Substitutions in a minibinder against a Clostridium tetratricopeptide repeat protein

The surface that the binder covers on its target, a tetratricopeptide repeat protein from Clostridium, is mostly helical. Nonpolar side chains run across it, lysines sit among them, and a neighbouring loop adds a threonine and a tyrosine. The binder, an 81-residue miniprotein, lies against it with its second and third helices. All structures and binding changes described here come from computation, and none has been observed in an experiment.

Target sequence: MGFLLNNDGENDFLLADTYSKDDIFWITLRGLISKGKIDEAEDMLFKEAEKNPSMEIYEIGEKMYSLLANKSEEELKKYNFSKEEIDLGLEDLKRLIDKHSL

Starting binder: SAEIEELARIVKMPLTKKQLKALIAEFYAVIERKIREAGGNLSEKVEEEIFSLYKLILMAKDKIEEIKKEAAAQGIPDDDN

Backbone model:
């Protein structure tokens, strides 16, 4: 159950019993990956990390790259991606998060 | 869907920062409702609807940043809530 406690267009209602904004972001990324839109998912992740750097976004990035790591090199190539891009993406993401927020 | 198309039209209107923040909250609420109604087993149609709504959130956030940049470039104080 959620409650609205703020009249300024920001919403303070509680999402704790179902889905947070980070859960929704992860679901969105996962959906893109399942459709083979890996480049779009990666772009969305890095845009969010630049705007709202946080450990939570880094952890979502780790989950995304873990999904990609479970795919074969041939499957990744089908979607114009590679195993090397996984390691580079994680390194770039960590660098971005460390640089801007923490 | 007609609901998502209407929301897409609204977010493209010339809106204030306060109105855009309210729309973002509404978009998140609609997404949460769709996930709850699907019971965690998201069909392709529901996934496309969620993605479309999430892109509207990103569009609204980008418009808020544009408003902030224009205010800063003109030396006008940013109107925080």
């Amino acid at each position: 159950m959620g409650f609205l406690l703020n009249n300024d267009g920001e919403n303070d209602f509680l999402l704790a019993d179902t889905y947070s904004k980070d859960d929704i972001f992860w679901i969105t990324l996962r959906g893109l990956i399942s459709k083979g839109k890996i480049d779009e998912a990666e772009d969305m992740l890095f845009k969010e990390a630049e705007k709202n750097p946080s450990m939570e976004i880094y952890e979502i990035g780790e989950k995304m790259y873990s999904l990609l790591a479970n795919k074969s090199e041939e499957e990744l190539k089908k979607y114009n991606f590679s195993k090397e891009e996984i390691d580079l993406g994680l390194e770039d993401l960590k660098r971005l998060i460390d640089k801007h927020s923490l | 869907s007609a609901e998502i198309e209407e929301l897409a039209r609204i977010v493209k209107m010339p809106l204030t920062k306060k109105q855009l923040k309210a729309l973002i909250a509404e978009f998140y609420a609609v997404i949460e409702r769709k996930i709850r109604e699907a019971g965690g087993n998201l069909s392709e149609k529901v996934e496309e609807e969620i993605f479309s709504l999430y892109k509207l959130i990103l569009m609204a956030k980008d418009k808020i940043e544009e408003i902030k940049k224009e205010a800063a470039a003109q030396g006008i104080p940013d109107d925080d809530n």

Each mutant is made from the running best, initially the starting binder, and compared with it. Substitutions are always in the binder.

Say we engineer Ile35Glu into the binder. Gain, loss, or no real change in binding? A predicted loss. Ile35, on helix 2, rests against the target's Tyr19 and Ile27, and with glutamate there the binder cannot be placed reliably. A likely reason is that a carboxylate gives up water to sit beside these largely nonpolar side chains and gets little in return. The starting binder stays.

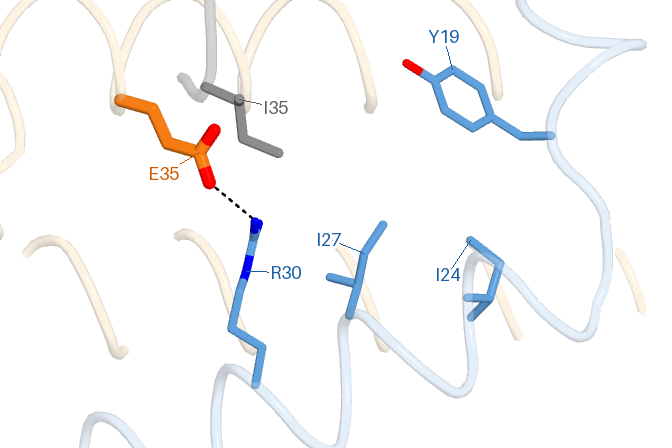
Ile35Glu, with the old side chain in gray, the new one in orange, and the target's Tyr19, Ile24, Ile27 and Arg30 in blue. Here and below, any dashes link polar atoms that lie close in one sampled model; the description keeps to bonds found in a majority of the models.

Following Phe51Leu, how does the binder compare with the running best? It is predicted to bind far better. Phe51, on helix 3, touches the target's Thr28 and Leu32, whereas leucine keeps only Leu32, and the binder shifts on the surface. The smaller, still nonpolar side chain may let the helix settle in a way the rigid ring prevents. Leu51 is carried forward.

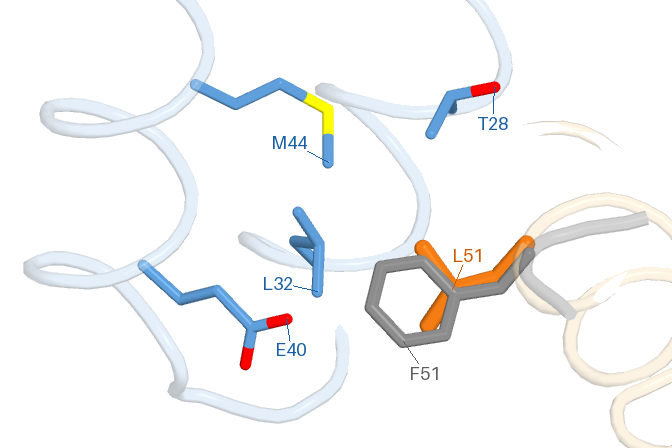
Phe51Leu, with the target's Thr28, Leu32, Glu40 and Met44.

Should I expect Ile50Leu to boost binding? No, expect a steep decline. In the running best, Ile50 on helix 3 leans on the target's Ile27, while the mutant has no dependable bound arrangement. The two side chains match in size and are both nonpolar, so the cause is probably shape: moving the branch one carbon outward may spoil the fit against the target or within the binder. Ile50 stays.

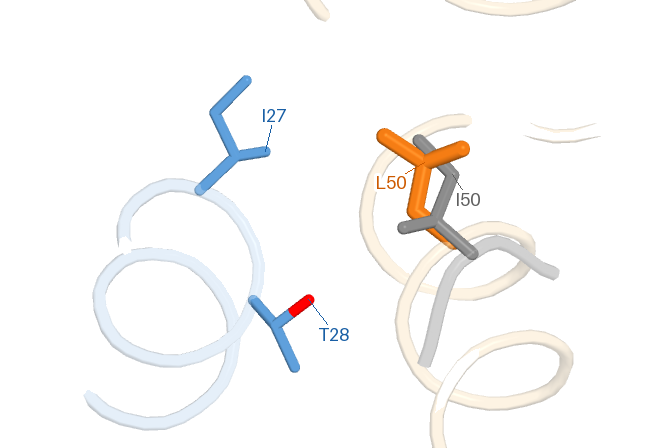
Ile50Leu, with the target's Ile27 and Thr28.

Is the Glu48Asp mutant predicted to bind the target more strongly? Yes, it appears to. Glu48, on helix 3, forms a salt bridge with the target's Lys35 in the starting binder, but in the running best it merely lies against that lysine. Aspartate makes the bridge again, perhaps because a side chain one carbon shorter puts the same charge in a better place for the shifted binder. Asp48 joins the running best.

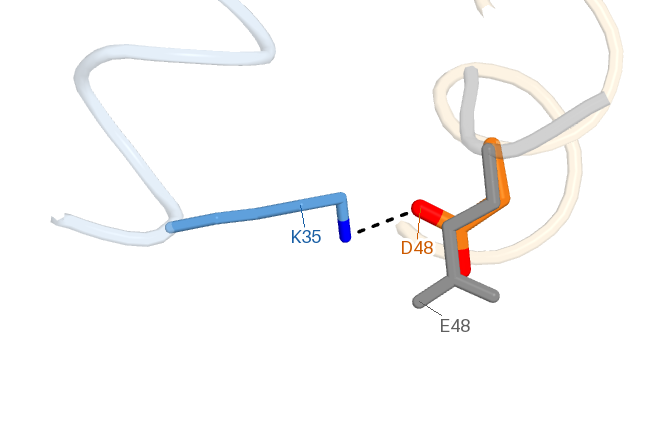
Glu48Asp, with the target's Lys35.

Suppose we put Ile35Arg into the binder. Is that a gain, a loss, or no real change? The prediction is a loss. The isoleucine's contacts with the target's Tyr19 and Ile27 disappear, arginine finds no lasting partner, and the binder sits in a different orientation. Since glutamate also fares worse here, the site seems to want a nonpolar group over a charge of either sign. The mutant is set aside.

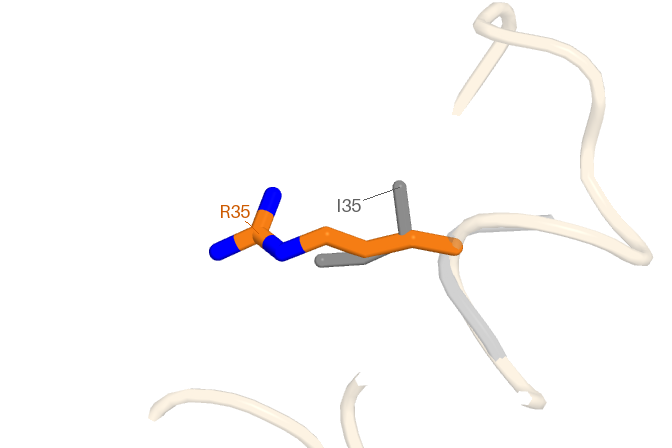
Ile35Arg, with the old binder laid onto the new pose and no target residue near enough to draw.

With Ile31Phe, how does binding compare with that of the running best? It is computed to be far worse. Ile31, on helix 2, meets the target's Ile24, and with phenylalanine the binder's position becomes uncertain. Both residues are hydrophobic, which suggests that the ring is too bulky or the wrong shape for this space. Ile31 is retained.

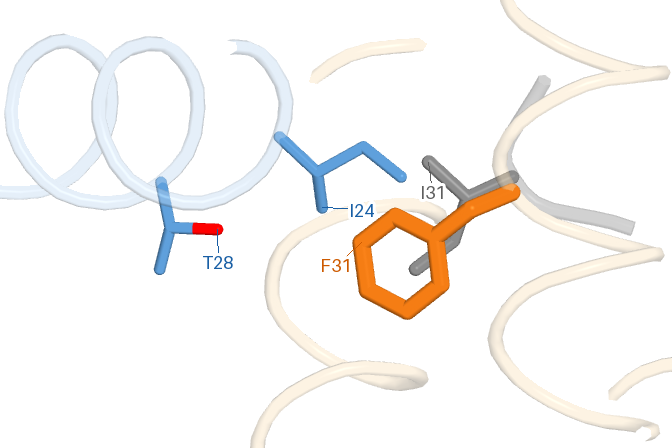
Ile31Phe, with the target's Ile24 and Thr28.

Should I expect Glu32Val and Tyr54Arg together to strengthen binding? No, expect a large decline. Glu32 on helix 2 touches the target's Tyr19, and Tyr54 on helix 3 spreads across the target's Ile24, Phe25, Thr28 and Met44. The double mutant yields no trustworthy complex. Putting a charge on that mostly nonpolar patch is a plausible cause, but the effects of the two substitutions cannot be separated. Neither is kept.

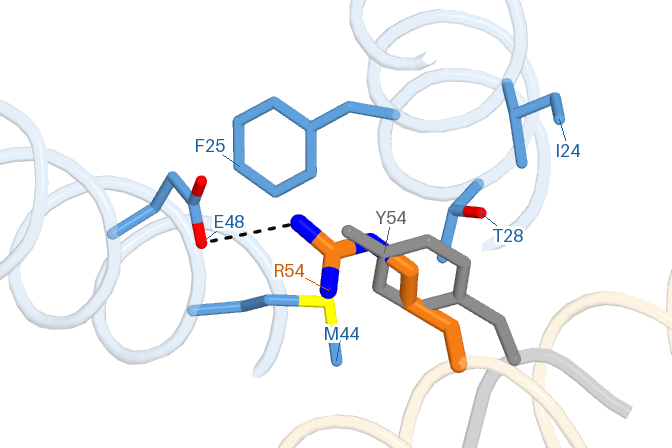
Tyr54Arg, with the target's Ile24, Phe25, Thr28, Met44 and Glu48.

Is the Ile31Val mutant predicted to hold the target more tightly? No, it appears to bind more weakly. Valine still reaches the target's Ile24, but a turn along the helix, the binder's Ile35 loses touch with the target's Ile27. Removing a single carbon seems to loosen the neighbouring packing. With both a larger and a smaller residue faring worse, Ile31 looks closely fitted, and it stays.

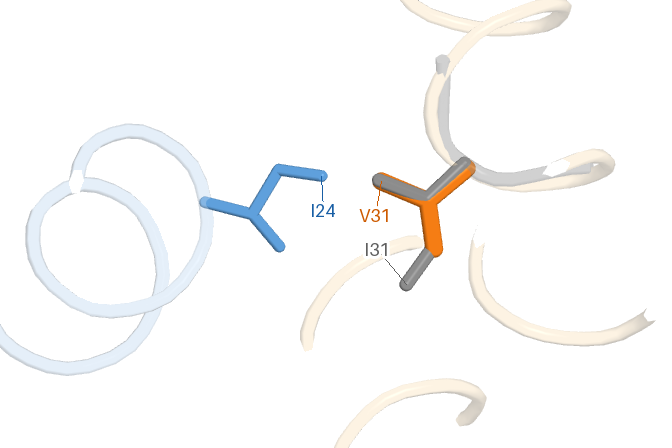
Ile31Val beside the target's Ile24, with the old binder laid onto the new pose.

Say we introduce Tyr54Trp. Gain, loss, or no real change in binding? A large predicted loss. Tryptophan covers the target's Ile24, Phe25, Thr28 and Met44 just as tyrosine does, and the binder's Leu51 even gains a contact with Met44. The contacts do not explain this result, though the larger ring may fit only with strain. Tyr54 remains.

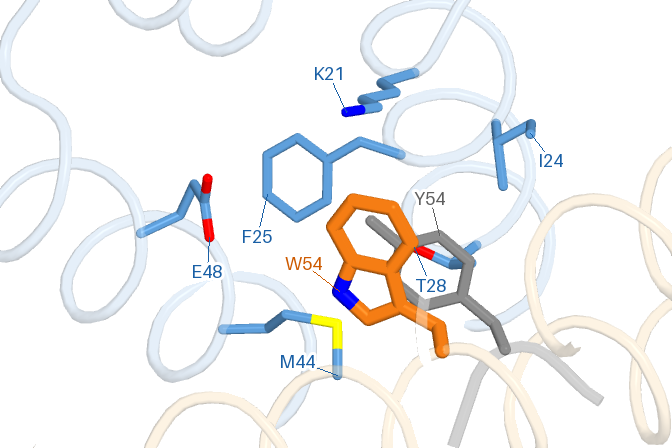
Tyr54Trp, with target residues including Ile24, Phe25, Thr28 and Met44.

Following Tyr28Glu, how does the binder measure up to the running best? Its modelled binding is far worse. Tyr28, on helix 2, lies against the target's Lys21 and Ile24, and the mutant has no convincing placement. A nearby lysine might seem to invite a negative charge, but what probably matters is a broad ring covering the isoleucine and the lysine's hydrocarbon stem. The substitution is dropped.

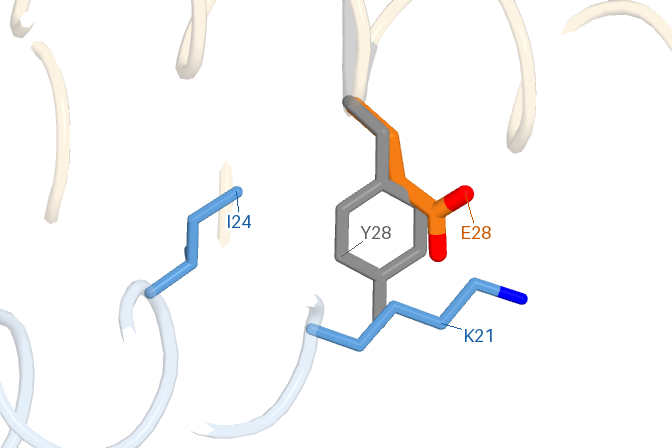
Tyr28Glu beside the target's Lys21 and Ile24, with the mutant laid onto the earlier design's pose.

Should I expect a boost from combining Glu32Asn and Ile35Leu? Yes, a boost is predicted. Asn32 keeps the glutamate's contact with the target's Tyr19 and adds a hydrogen bond to its backbone, while Leu35 touches the target's Tyr19 and Ile27 as isoleucine does. Loops often leave backbone groups free for an amide to pair with, so the new bond may help, although neither substitution can be credited alone. Both are carried forward.

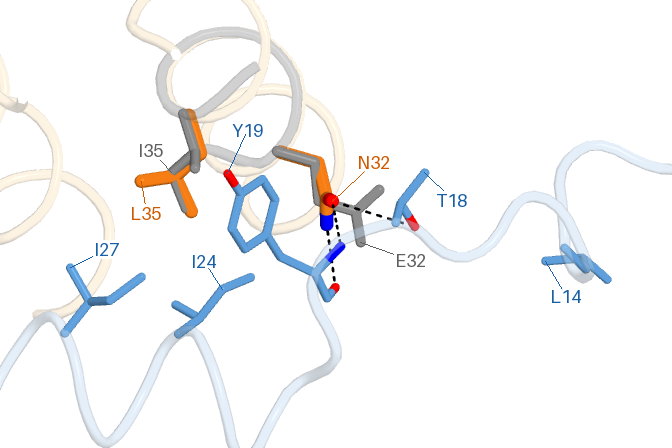
Glu32Asn and Ile35Leu, with the target's Leu14, Thr18, Tyr19, Ile24 and Ile27.

Is the Leu35Lys mutant predicted to bind more strongly? No, it appears to bind far more weakly. Leucine nestles against the target's Tyr19 and Ile27, whereas lysine leaves the bound structure in doubt. Its long hydrocarbon stem apparently cannot make up for its charged tip, in keeping with glutamate and arginine at this position. Leu35 stays.

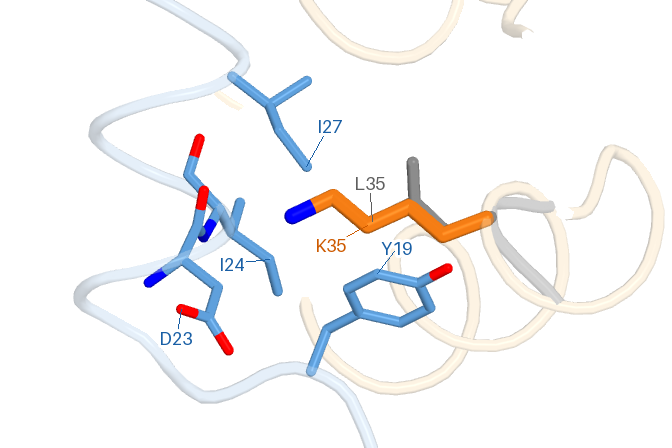
Leu35Lys beside the target's Tyr19, Asp23, Ile24 and Ile27, with the mutant laid onto the earlier design's pose.

Suppose we build in Tyr54His. Does binding gain, lose, or hold steady? It is predicted to lose. Histidine keeps the target's Phe25 and Thr28 but lets go of Ile24 and Met44. The binder shifts, and its Arg36 picks up a hydrogen bond to the backbone of the target's Leu15. That seems too little to offset a smaller, more polar ring covering less of the patch, and Tyr54 is retained.

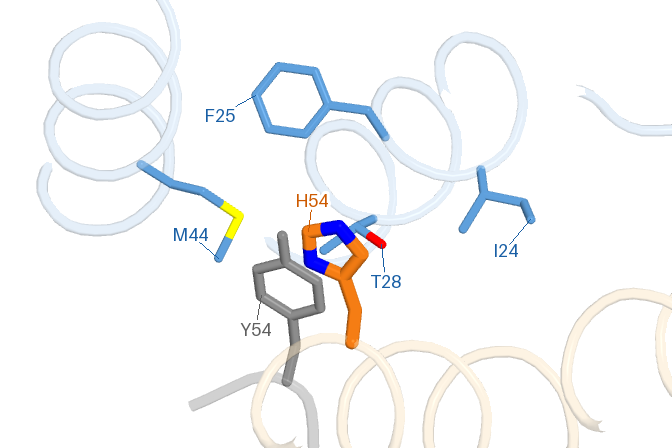
Tyr54His, with the target's Ile24, Phe25, Thr28 and Met44.

After Asn32Arg, how does the binder compare with the running best? It is predicted to bind comparably. Arginine preserves the hydrogen bond to the target's Tyr19 backbone, adds one to the Ala16 backbone, and lies against Ala16 and Ile24 instead of Tyr19. Elsewhere, binder Arg36 meets target Leu15, and binder Glu47 forms a salt bridge with target Lys35. The cost of pinning down a long, flexible side chain may cancel these additions. Asn32 stays.

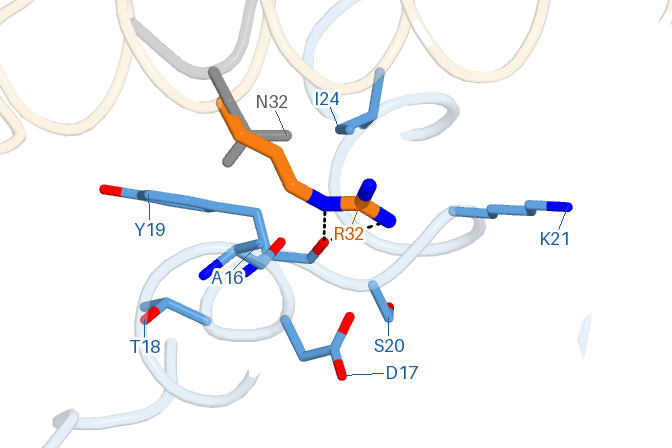
Asn32Arg, with target residues including Ala16, Tyr19 and Ile24.

Should I expect Tyr28Met with Leu35Lys to improve binding? No, expect a sharp decline. In the running best, Tyr28 covers the target's Lys21 and Ile24, and Leu35 covers its Tyr19 and Ile27. With both replaced, no reliable binding geometry emerges. Leu35Lys alone already brings a large predicted loss, so this mutant says little about methionine at position 28. Neither substitution is kept.

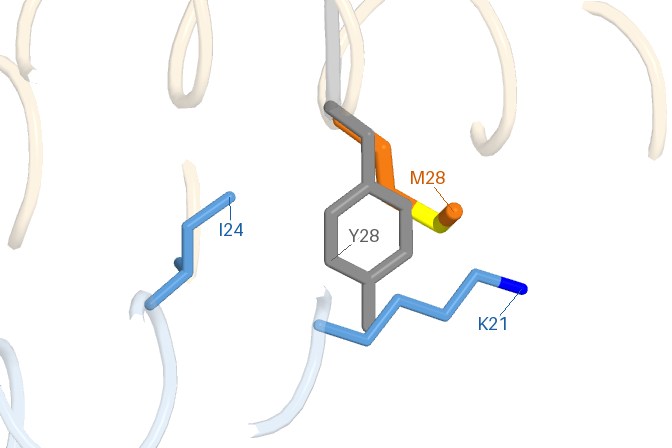
Tyr28Met beside the target's Lys21 and Ile24, with the mutant laid onto the earlier design's pose.

Is stronger binding predicted for the Tyr28Gln mutant? No, it appears far weaker. Where tyrosine rests on the target's Lys21 and Ile24, glutamine makes no persistent contact. Because this neutral residue fares badly just as glutamate does, the missing ring is a better explanation for both than charge. Tyr28 remains.

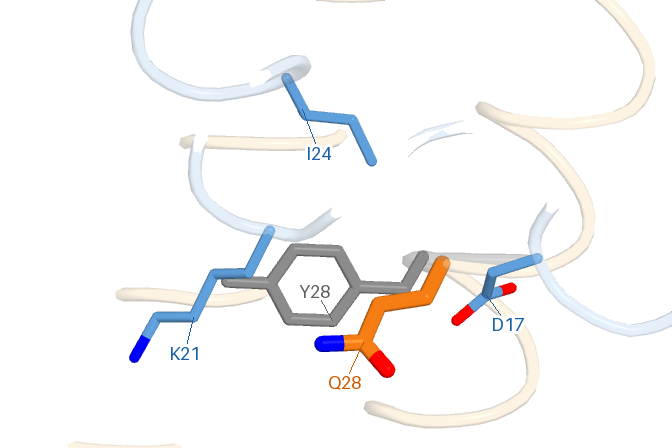
Tyr28Gln, with the target's Asp17, Lys21 and Ile24.

Say we engineer both Tyr28Trp and Tyr54Thr into the binder. Gain, loss, or no real change? A computed loss. The binder takes up a different position, with Trp28 keeping the target's Ile24 but trading Lys21 for Ala16 and Tyr19. Thr54 hydrogen-bonds to the target's Thr28 and gives up the tyrosine's broad cover of Ile24, Phe25, Thr28 and Met44. That lost cover could account for the decline, but neither substitution is tested alone. Both are set aside.

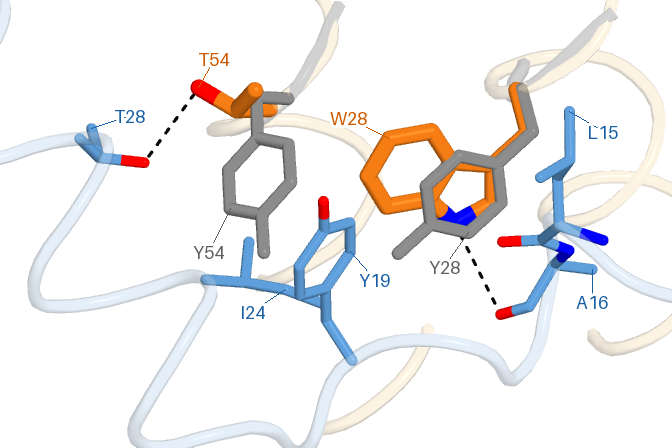
Tyr28Trp and Tyr54Thr beside the target's Leu15, Ala16, Tyr19, Ile24 and Thr28, with the old binder laid onto the new pose.

Following Lys55Arg, how does the binder stand against the running best? Its predicted binding is about the same. Lys55, on helix 3, forms a salt bridge with the target's Glu40. Arginine keeps that bridge while coming close to the like charge of the target's Lys37. Either positive residue seems to serve, with any advantage of arginine perhaps offset by repulsion. Lys55 stays.

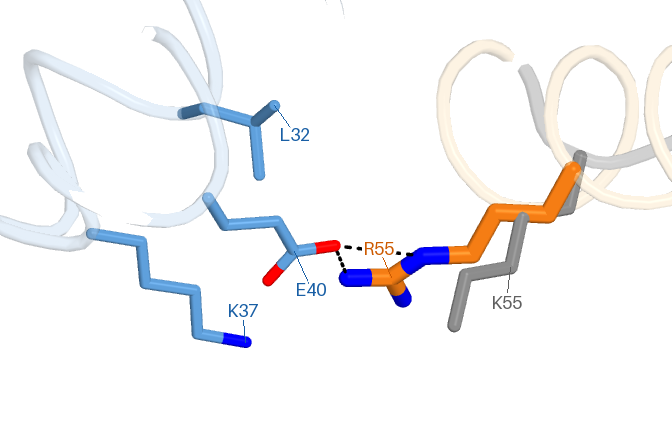
Lys55Arg, with the target's Leu32, Lys37 and Glu40.

The best design overall carries Glu32Asn, Ile35Leu, Glu48Asp and Phe51Leu. It is predicted to bind far better than the starting binder, and its interface is modelled with confidence.

Final binder: SAEIEELARIVKMPLTKKQLKALIAEFYAVINRKLREAGGNLSEKVEDEILSLYKLILMAKDKIEEIKKEAAAQGIPDDDN

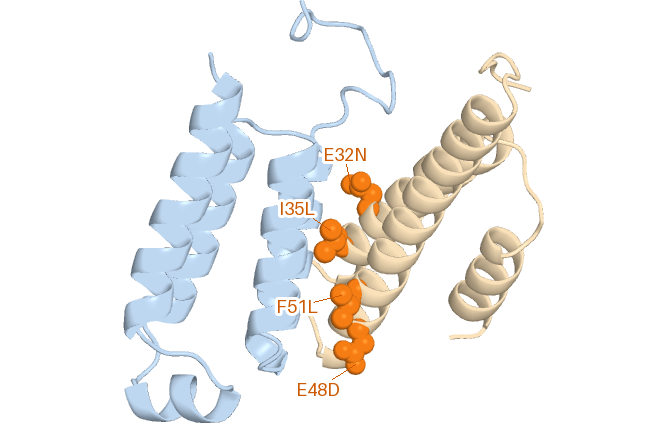
The whole final complex, with the target in pale blue, the binder in pale orange, and the side chains that differ from the start as orange spheres.

What does this target want from a binder? The predictions favor closely fitted nonpolar and aromatic side chains. On binder helix 2, that means tyrosine at 28 over the target's Lys21 and Ile24, isoleucine at 31 against Ile24, and leucine or isoleucine at 35 against Tyr19 and Ile27. On helix 3, it means isoleucine at 50, leucine rather than phenylalanine at 51 beside the target's Leu32, and tyrosine at 54 across Ile24, Phe25, Thr28 and Met44.

Around this core, the predictions favor well-placed polar partners. Asparagine or arginine at binder position 32 reaches the backbone of the target's loop, aspartate at 48 pairs with the target's Lys35, and lysine or arginine at 55 pairs with its Glu40. In the final complex, binder Glu44 also bridges to Lys35 and binder Arg36 touches the target's Thr18, though neither position is varied. The predictions argue against charge at 35, glutamate or glutamine at 28, and the changes of size or shape tried at 31, 50 and 54, even conservative-looking ones. They favor a good fit over simply touching more of the target.